Our target was an IraD/Gp25-like domain-containing protein from Pedobacter, possibly a single domain of it.

Target sequence: MKLGENEAAKNLIGIITFNVTATQTVDGGVIPWVNTAKANEEILNLIDADEIVISEHEITVVIDYPLTSPTSFQLFSAIGFSRKLLLIEIREQFLSLAKAETLDVLAIDLVALDVYRTNSDKIEITLDIDV

The site lay mostly on strands and their neighbouring loops, and facing it was a helical minibinder of 77 residues.

Starting binder: LSEEKRAERIAHRLSKFDNVFESMANIRAEYLRKLRAGEEDPDEVYADFAERMANLVDIFPEMARQYLEIRKLKGDQ

The two are predicted to dock like this:
Amino acid sequence: MKLGENEAAKNLIGIITFNVTATQTVDGGVIPWVNTAKANEEILNLIDADEIVISEHEITVVIDYPLTSPTSFQLFSAIGFSRKLLLIEIREQFLSLAKAETLDVLAIDLVALDVYRTNSDKIEITLDIDV
Amino acid sequence: LSEEKRAERIAHRLSKFDNVFESMANIRAEYLRKLRAGEEDPDEVYADFAERMANLVDIFPEMARQYLEIRKLKGDQ
């Protein structure tokens, strides 16, 4: 392994949060997560849904926790990635993987995406999950 | 949740803070490498380092605040 070129050479550069206008009675206002299994109504109430939060046109999504079989996949967008686009694409992949592992997807909430820049100047995203 | 599943949840949360510290070390290591290489203007190398470090430091309180709010809303400890 070369000095200064390490195997974990990626740097956290931001987080992308998901805030939903409350449909529950808890404190009203805003819920700072999206349930992975709930219907598209949460997307309709997603605050700043159309904001472009990643300007790059290609990203890698890495999903590990709470899966036992980590996986990654790429997303492409000519205009960059809105919060909504990320949510839709990542949820679709996560639900398929989680159901294959028989996880209780109704008990899994997506809180945020952690955004990294690799030493190859690529964007990598991991999930911030609360169960 | 079982005690084991709660431990896994906590480990997941802690790893996010560890990522901030690891990123700080990486940014500093890259800064020193560029200075030793001598191929760029030292003032520009420092400005880039300072900007990246400032951004990274700003992420930490956002993570902490978010976690605390989630625990408050879910009533979990």

The target offered hydrophobic side chains such as L12, W33 and V111, exposed backbone, and the aspartates D109, D114, D128 and D130. All structures and binding changes here were computed predictions, not laboratory observations.

Each design was made from the parent sequence, meaning the best one up to that point. From here on, residues belong to the binder unless I call them the target's.

## Design 1

We began with R13K in helix 1 and R71H in helix 2, where the arginines formed salt bridges with target D128 and D130, respectively. The ranking hardly moved, so the parent sequence stayed. H71 made no lasting contact, but K13 and the unchanged R9 paired with target D130, perhaps compensating.

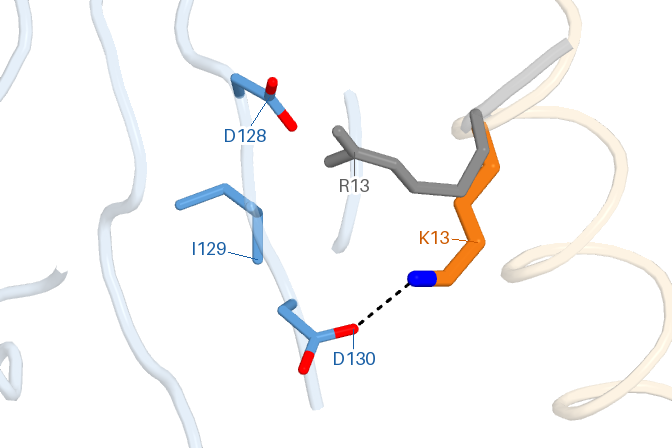
R13K near target D128, I129 and D130, with the old side chain gray, the new one orange and target residues blue. Only one of the repeated predictions is pictured each time, with dashes for its possible hydrogen bonds; the description keeps to bonds found in a majority of the models.

## Design 2

Next came H12L, K16R and R52H. H12 rested against target Y65 and I129, hydrogen-bonding to the latter's backbone. K16 paired with target D114 and D128, and R52 grazed target N11.

This design underperformed in silico. R16 preserved the salt bridges and H52 had no steady partner, while leucine 12 retained only target Y65. A leucine side chain cannot hydrogen-bond, which may explain the loss.

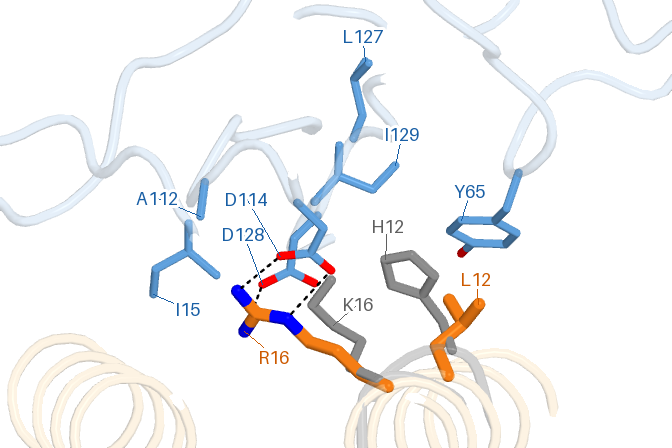
K16R and H12L with target Y65, D114, D128 and I129.

## Design 3

Here the swaps were R9M, N26H, I70L and L73I. In helix 1, R9 and N26 hydrogen-bonded to the target's V131 backbone and N11. In helix 2, I70 and L73 lay against target W33.

The predicted loss was large, and the binder could not be placed reliably, so we cannot say which contact mattered.

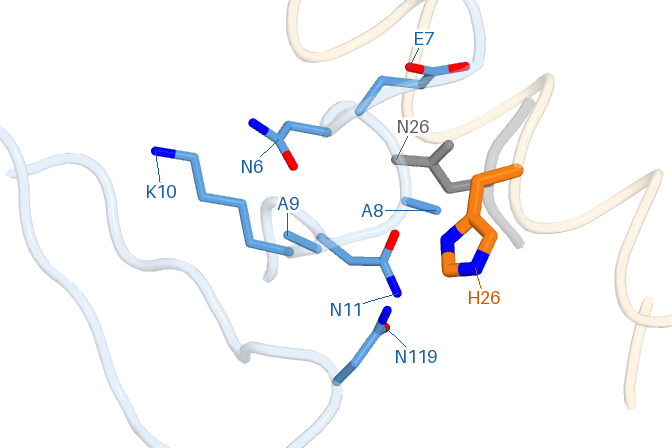
N26H beside target A8, K10 and N11.

## Design 4

E3P and R36A in helix 1, with F60L in helix 2, replaced residues that had no stable contact with the target. The combination ranked better and became the parent sequence.

The replacements made no stable contact either. Elsewhere, R13 gained a salt bridge to target D130 and V20 met target L12, while some helix 2 contacts disappeared. The helices may have settled differently, but the contacts offered no clear explanation.

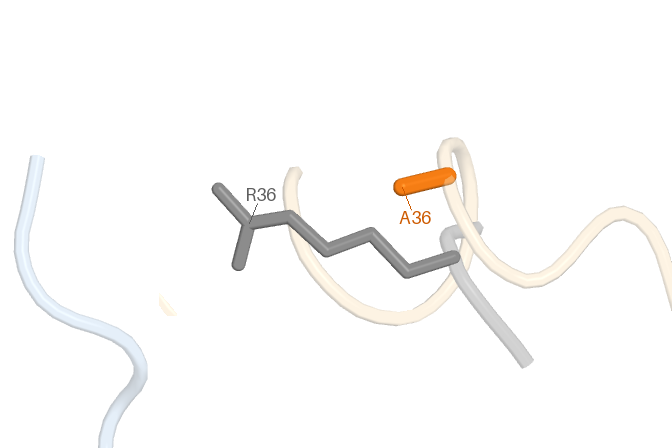
R36A, with no target residue near enough to draw.

## Design 5

H12S, R28V and N55G followed. H12 and N55 hydrogen-bonded to the target backbone at I129 and I13, whereas R28 had no regular partner.

These swaps were predicted to weaken binding greatly. None of the new residues engaged the target. Serine was probably too short to stand in for histidine, and glycine, which has no side chain to offer, may also have loosened helix 2.

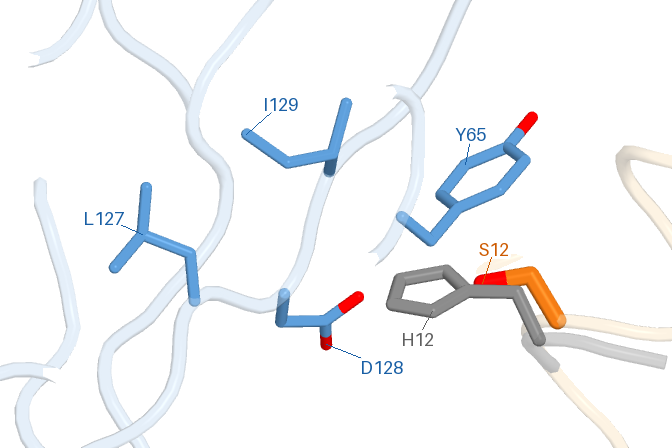
H12S facing target Y65 and I129.

## Design 6

This design combined K16D, Q66N and L73V. K16 lay against target D114 and D128, forming a salt bridge with the former. Q66 skimmed the area around target V111, and L73 covered target P32 and W33.

It came out far behind in the prediction. V73 kept its partners and N66 leaned on target T17, but D16 put a negative charge beside target D114 and D128. Repulsion seemed the likeliest cause, and helix 1 also lost backbone hydrogen bonds from R9 and H12.

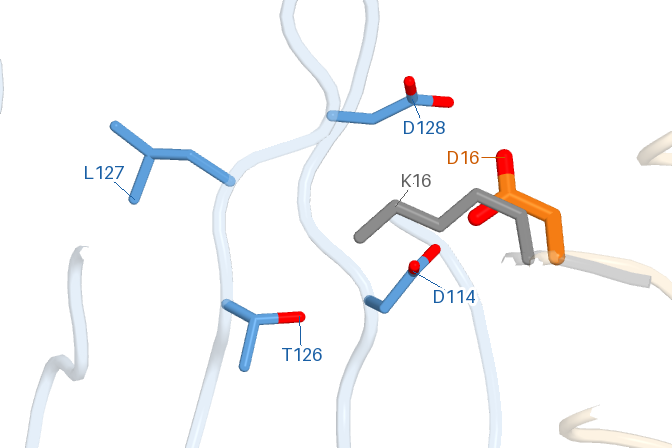
K16D among target D114, T126, L127 and D128.

## Design 7

R9E and R52I replaced an arginine hydrogen-bonded to the target's V131 backbone and another that brushed target N11. The result ranked far worse.

I52 had no steady contact. E9 still touched target V131, but without the hydrogen bond and close to target D130, while H12 let go of target I129. Again, like charges were a plausible culprit.

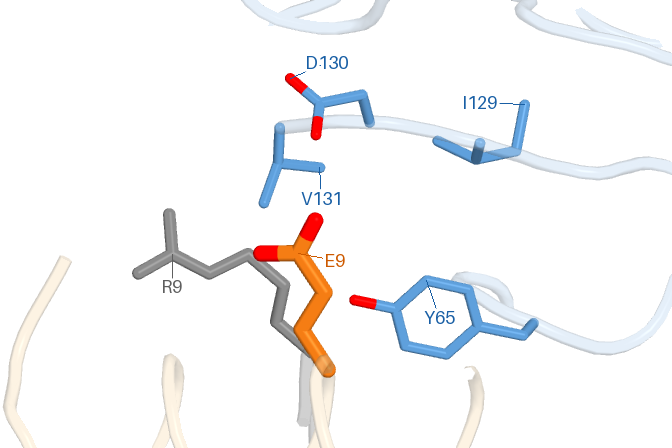
R9E near target I129, D130 and V131.

## Design 8

Then came E8I, S23T, E62S and K74R. E8 grazed target Y65, S23 hydrogen-bonded to the target's L12 backbone, and E62 touched target I15. K74 lay across target W33 and paired with target D109 and D130.

The design underperformed badly in silico, with no dependable binding arrangement. Even conservative swaps like S23T and K74R change shape, but the cause remained unresolved.

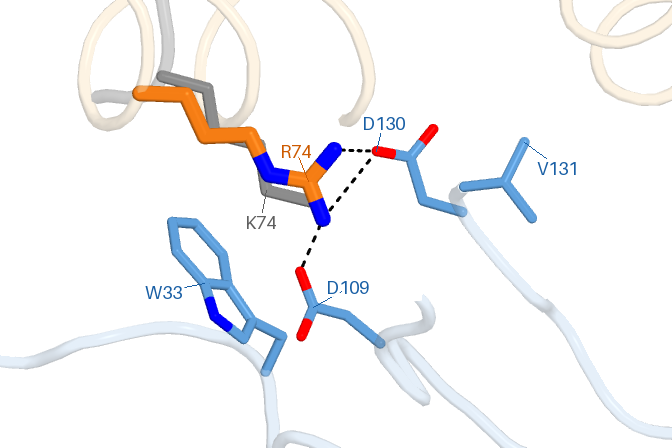
K74R with target W33, D109 and D130.

## Design 9

N19D changed a helix 1 residue that touched and hydrogen-bonded to target Y116, and P61G changed one in helix 2 with no steady contact. This brought a predicted gain, and both swaps entered the parent sequence.

D19 kept the same contacts, while I70 and R71 engaged target D130 in place of R13. Aspartate may accept tyrosine's hydrogen bond more strongly, or removing proline may have relaxed the helix. Neither swap was tested alone.

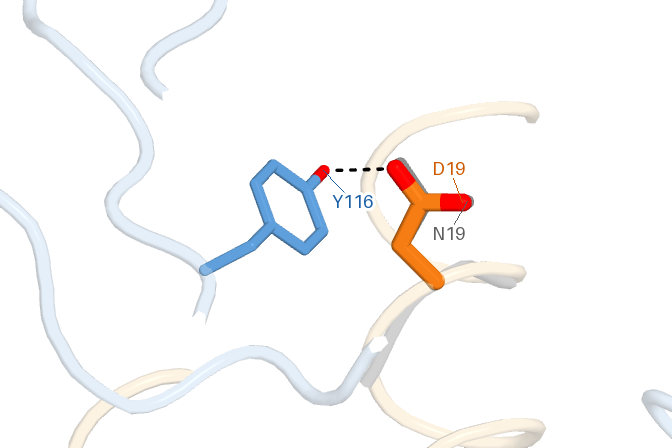
N19D beside target Y116.

## Design 10

The swaps were E22A, E44D, M63K and Q66T. E44 had no firm contact, and the others touched only lightly: E22 at target L3, M63 around target D114, and Q66 around target V111.

The prediction was essentially level, and the parent sequence was retained. K63 formed salt bridges with target D114 and D128, while the other replacements made little contact. However, R13 lost its bridge to target D128, so gains and losses may have cancelled.

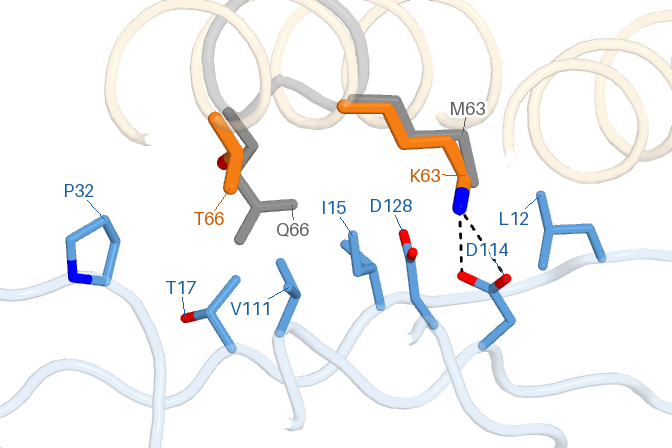
M63K and Q66T with target I15, V111, D114 and D128.

## Design 11

L1P, at the binder's tip, came with I59R, I70T and K74H in helix 2. L1 touched target V131, I59 sat on target L12 and G14, and I70 and K74 both met target W33 and D130.

A large predicted loss followed, and no trustworthy complex emerged. Removing hydrophobic packing along with the lysine's salt bridges could explain it, though no single swap could be blamed.

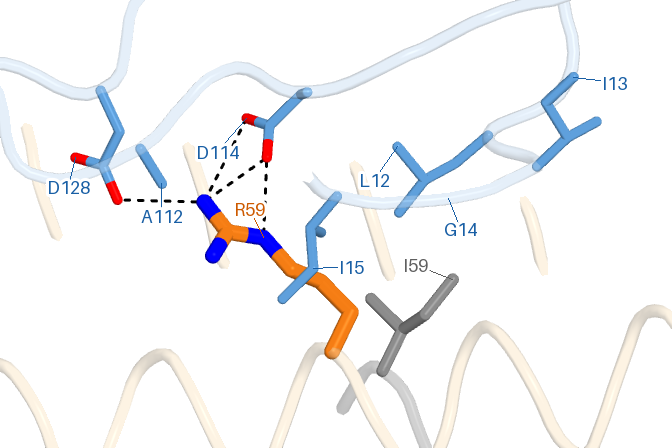
I59R near target L12, I13, G14 and I15.

## Design 12

E8K, H12L and R71F came together. E8 brushed target Y65, H12 held target Y65 and I129, and R71 paired with target D130. This design ranked much worse.

K8 remained marginal, leucine 12 again lost target I129, and F71 found no partner. D19 also sat near the like-charged target D114. Since R71 had been replaceable in design 1, the missing backbone hydrogen bond at position 12 was a likely contributor.

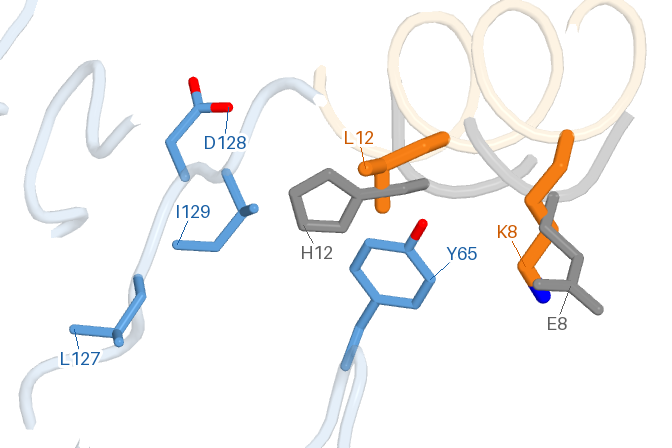
H12L and E8K near target Y65 and I129.

## Design 13

Next were R13H, D19F, S23T and Q66G. R13 engaged the target's D128 and I129 backbone, D19 its Y116, and S23 its N11 and L12 backbone. Q66 made only glancing contact.

Binding was predicted to weaken. T23 kept serine's hydrogen bond, but H13 scarcely reached the target, F19 touched target Y116 without hydrogen-bonding, and G66 had no partner. The lost polar contacts probably contributed.

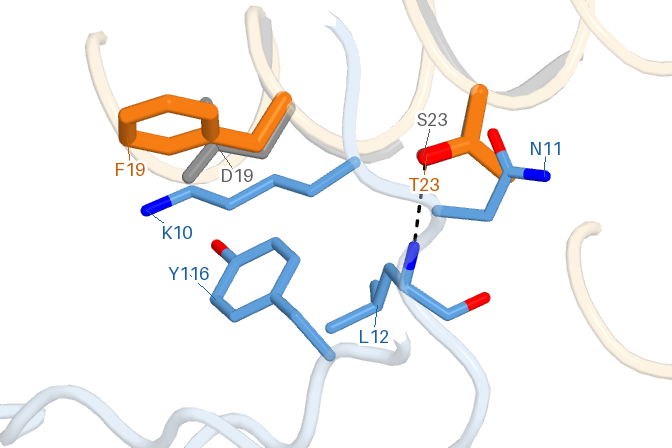
S23T and D19F with target N11, L12 and Y116.

## Design 14

R13V, N55L and R71K replaced the arginines paired with target D128 and D130, and the asparagine bonded to the target's I13 backbone. The design came out behind in the prediction.

Neither V13 nor K71 held a contact, and L55 simply rested on target I13. Hydrophobic contact apparently did not repay the lost salt bridges and hydrogen bonds.

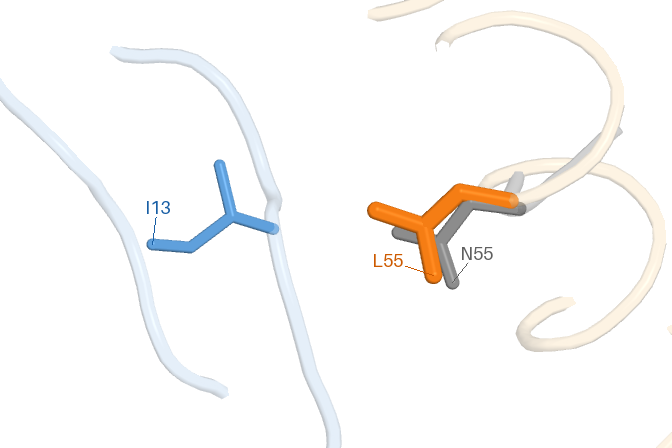
N55L beside target I13.

## Design 15

This design carried L14Q and F17I in helix 1, E39D in the connecting loop, and M63K. Of the old residues, only M63 reached the target, lightly, at its L12, I15 and D114. The design outperformed the parent sequence in silico and replaced it.

K63 bridged target D114 and D128, R13 switched to target D130, and the other replacements stayed off the interface. Charge matching plausibly helped, but M63K had also appeared in the level design 10, so the accompanying swaps seemed to matter.

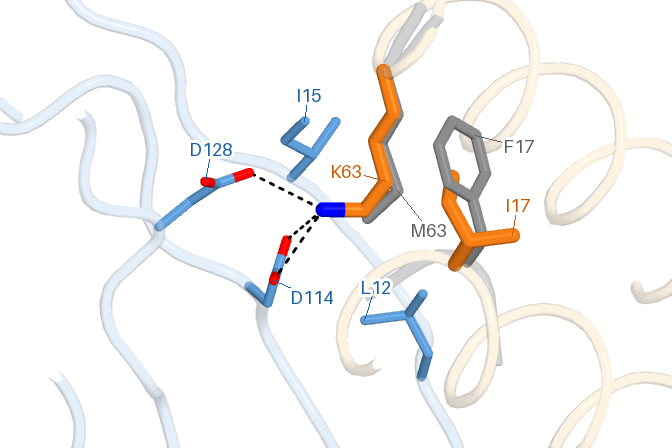
M63K and F17I with target L12, I15, D114 and D128.

## Design 16

K5Q, D19Q, S23T and K63R were tried together. K5 had no steady partner, D19 and S23 hydrogen-bonded to target Y116 and L12, and K63 bridged target D114 and D128. The outcome was a predicted loss.

Q5 stayed free and T23 kept its bond, but Q19 lost its hydrogen bond and R63 paired only with target D114. Lysine may have fitted between the aspartates better than the broader arginine.

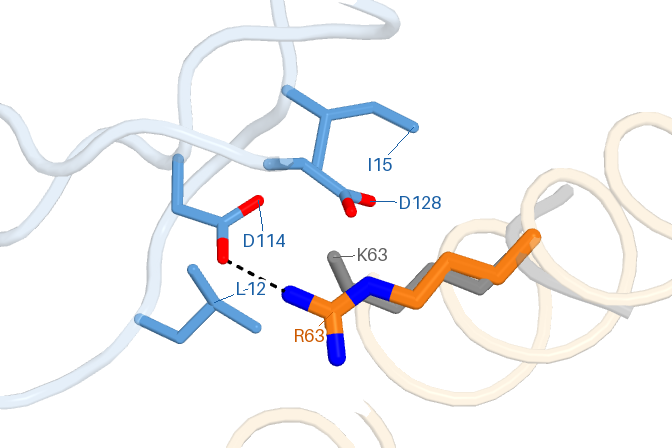
K63R near target D114 and D128.

## Design 17

H12Y, D19H, V20W and E22W all lay in helix 1. The old residues engaged, in order, target Y65 and I129, target Y116, target L12 and target K2. The ranking was about the same, leaving the parent sequence in place.

Y12 hydrogen-bonded to the target backbone at L127 and I129. However, H19 lost its hydrogen bond, W20 only skimmed target L12, and W22 traded a salt bridge for contact with target G4. These changes may have offset one another.

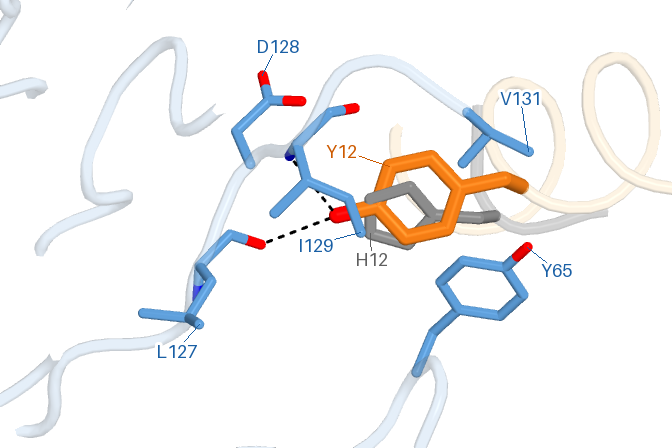
H12Y with target Y65, L127, I129 and V131.

## What the predictions favored

The best overall was design 15, which ranked far better than the start and had a confidently predicted interface. It carried E3P, L14Q, F17I, N19D, R36A, E39D, F60L, P61G and M63K.

Final binder: LSPEKRAERIAHRQSKIDDVFESMANIRAEYLRKLAAGDEDPDEVYADFAERMANLVDILGEKARQYLEIRKLKGDQ

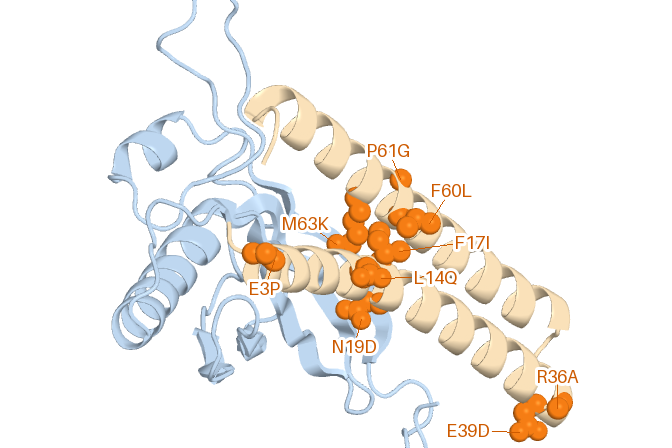
The whole final complex, with the target pale blue, the binder pale orange and side chains changed from the start as orange spheres.

Because swaps always came in groups, and most of those retained lay off the interface, the lessons for single positions are inferences. The predictions favored positive side chains facing the target's aspartates, at binder positions 13, 16, 63 and 74. They favored hydrogen bonds to the target backbone from R9, S23, N55 and position 12, where histidine or perhaps tyrosine served, and a hydrogen bond from D19 to target Y116. Aliphatic residues completed the interface, with V20, L56 and I59 on target L12, and I70 and L73 on target W33.

The predictions disfavored designs with acids at 9 or 16, leucine or serine at 12, threonine at 23, or polar replacements at 59 and 70. What they favored overall was a binder that matched this target's negative charge while keeping its backbone bonded and its hydrophobic patches covered.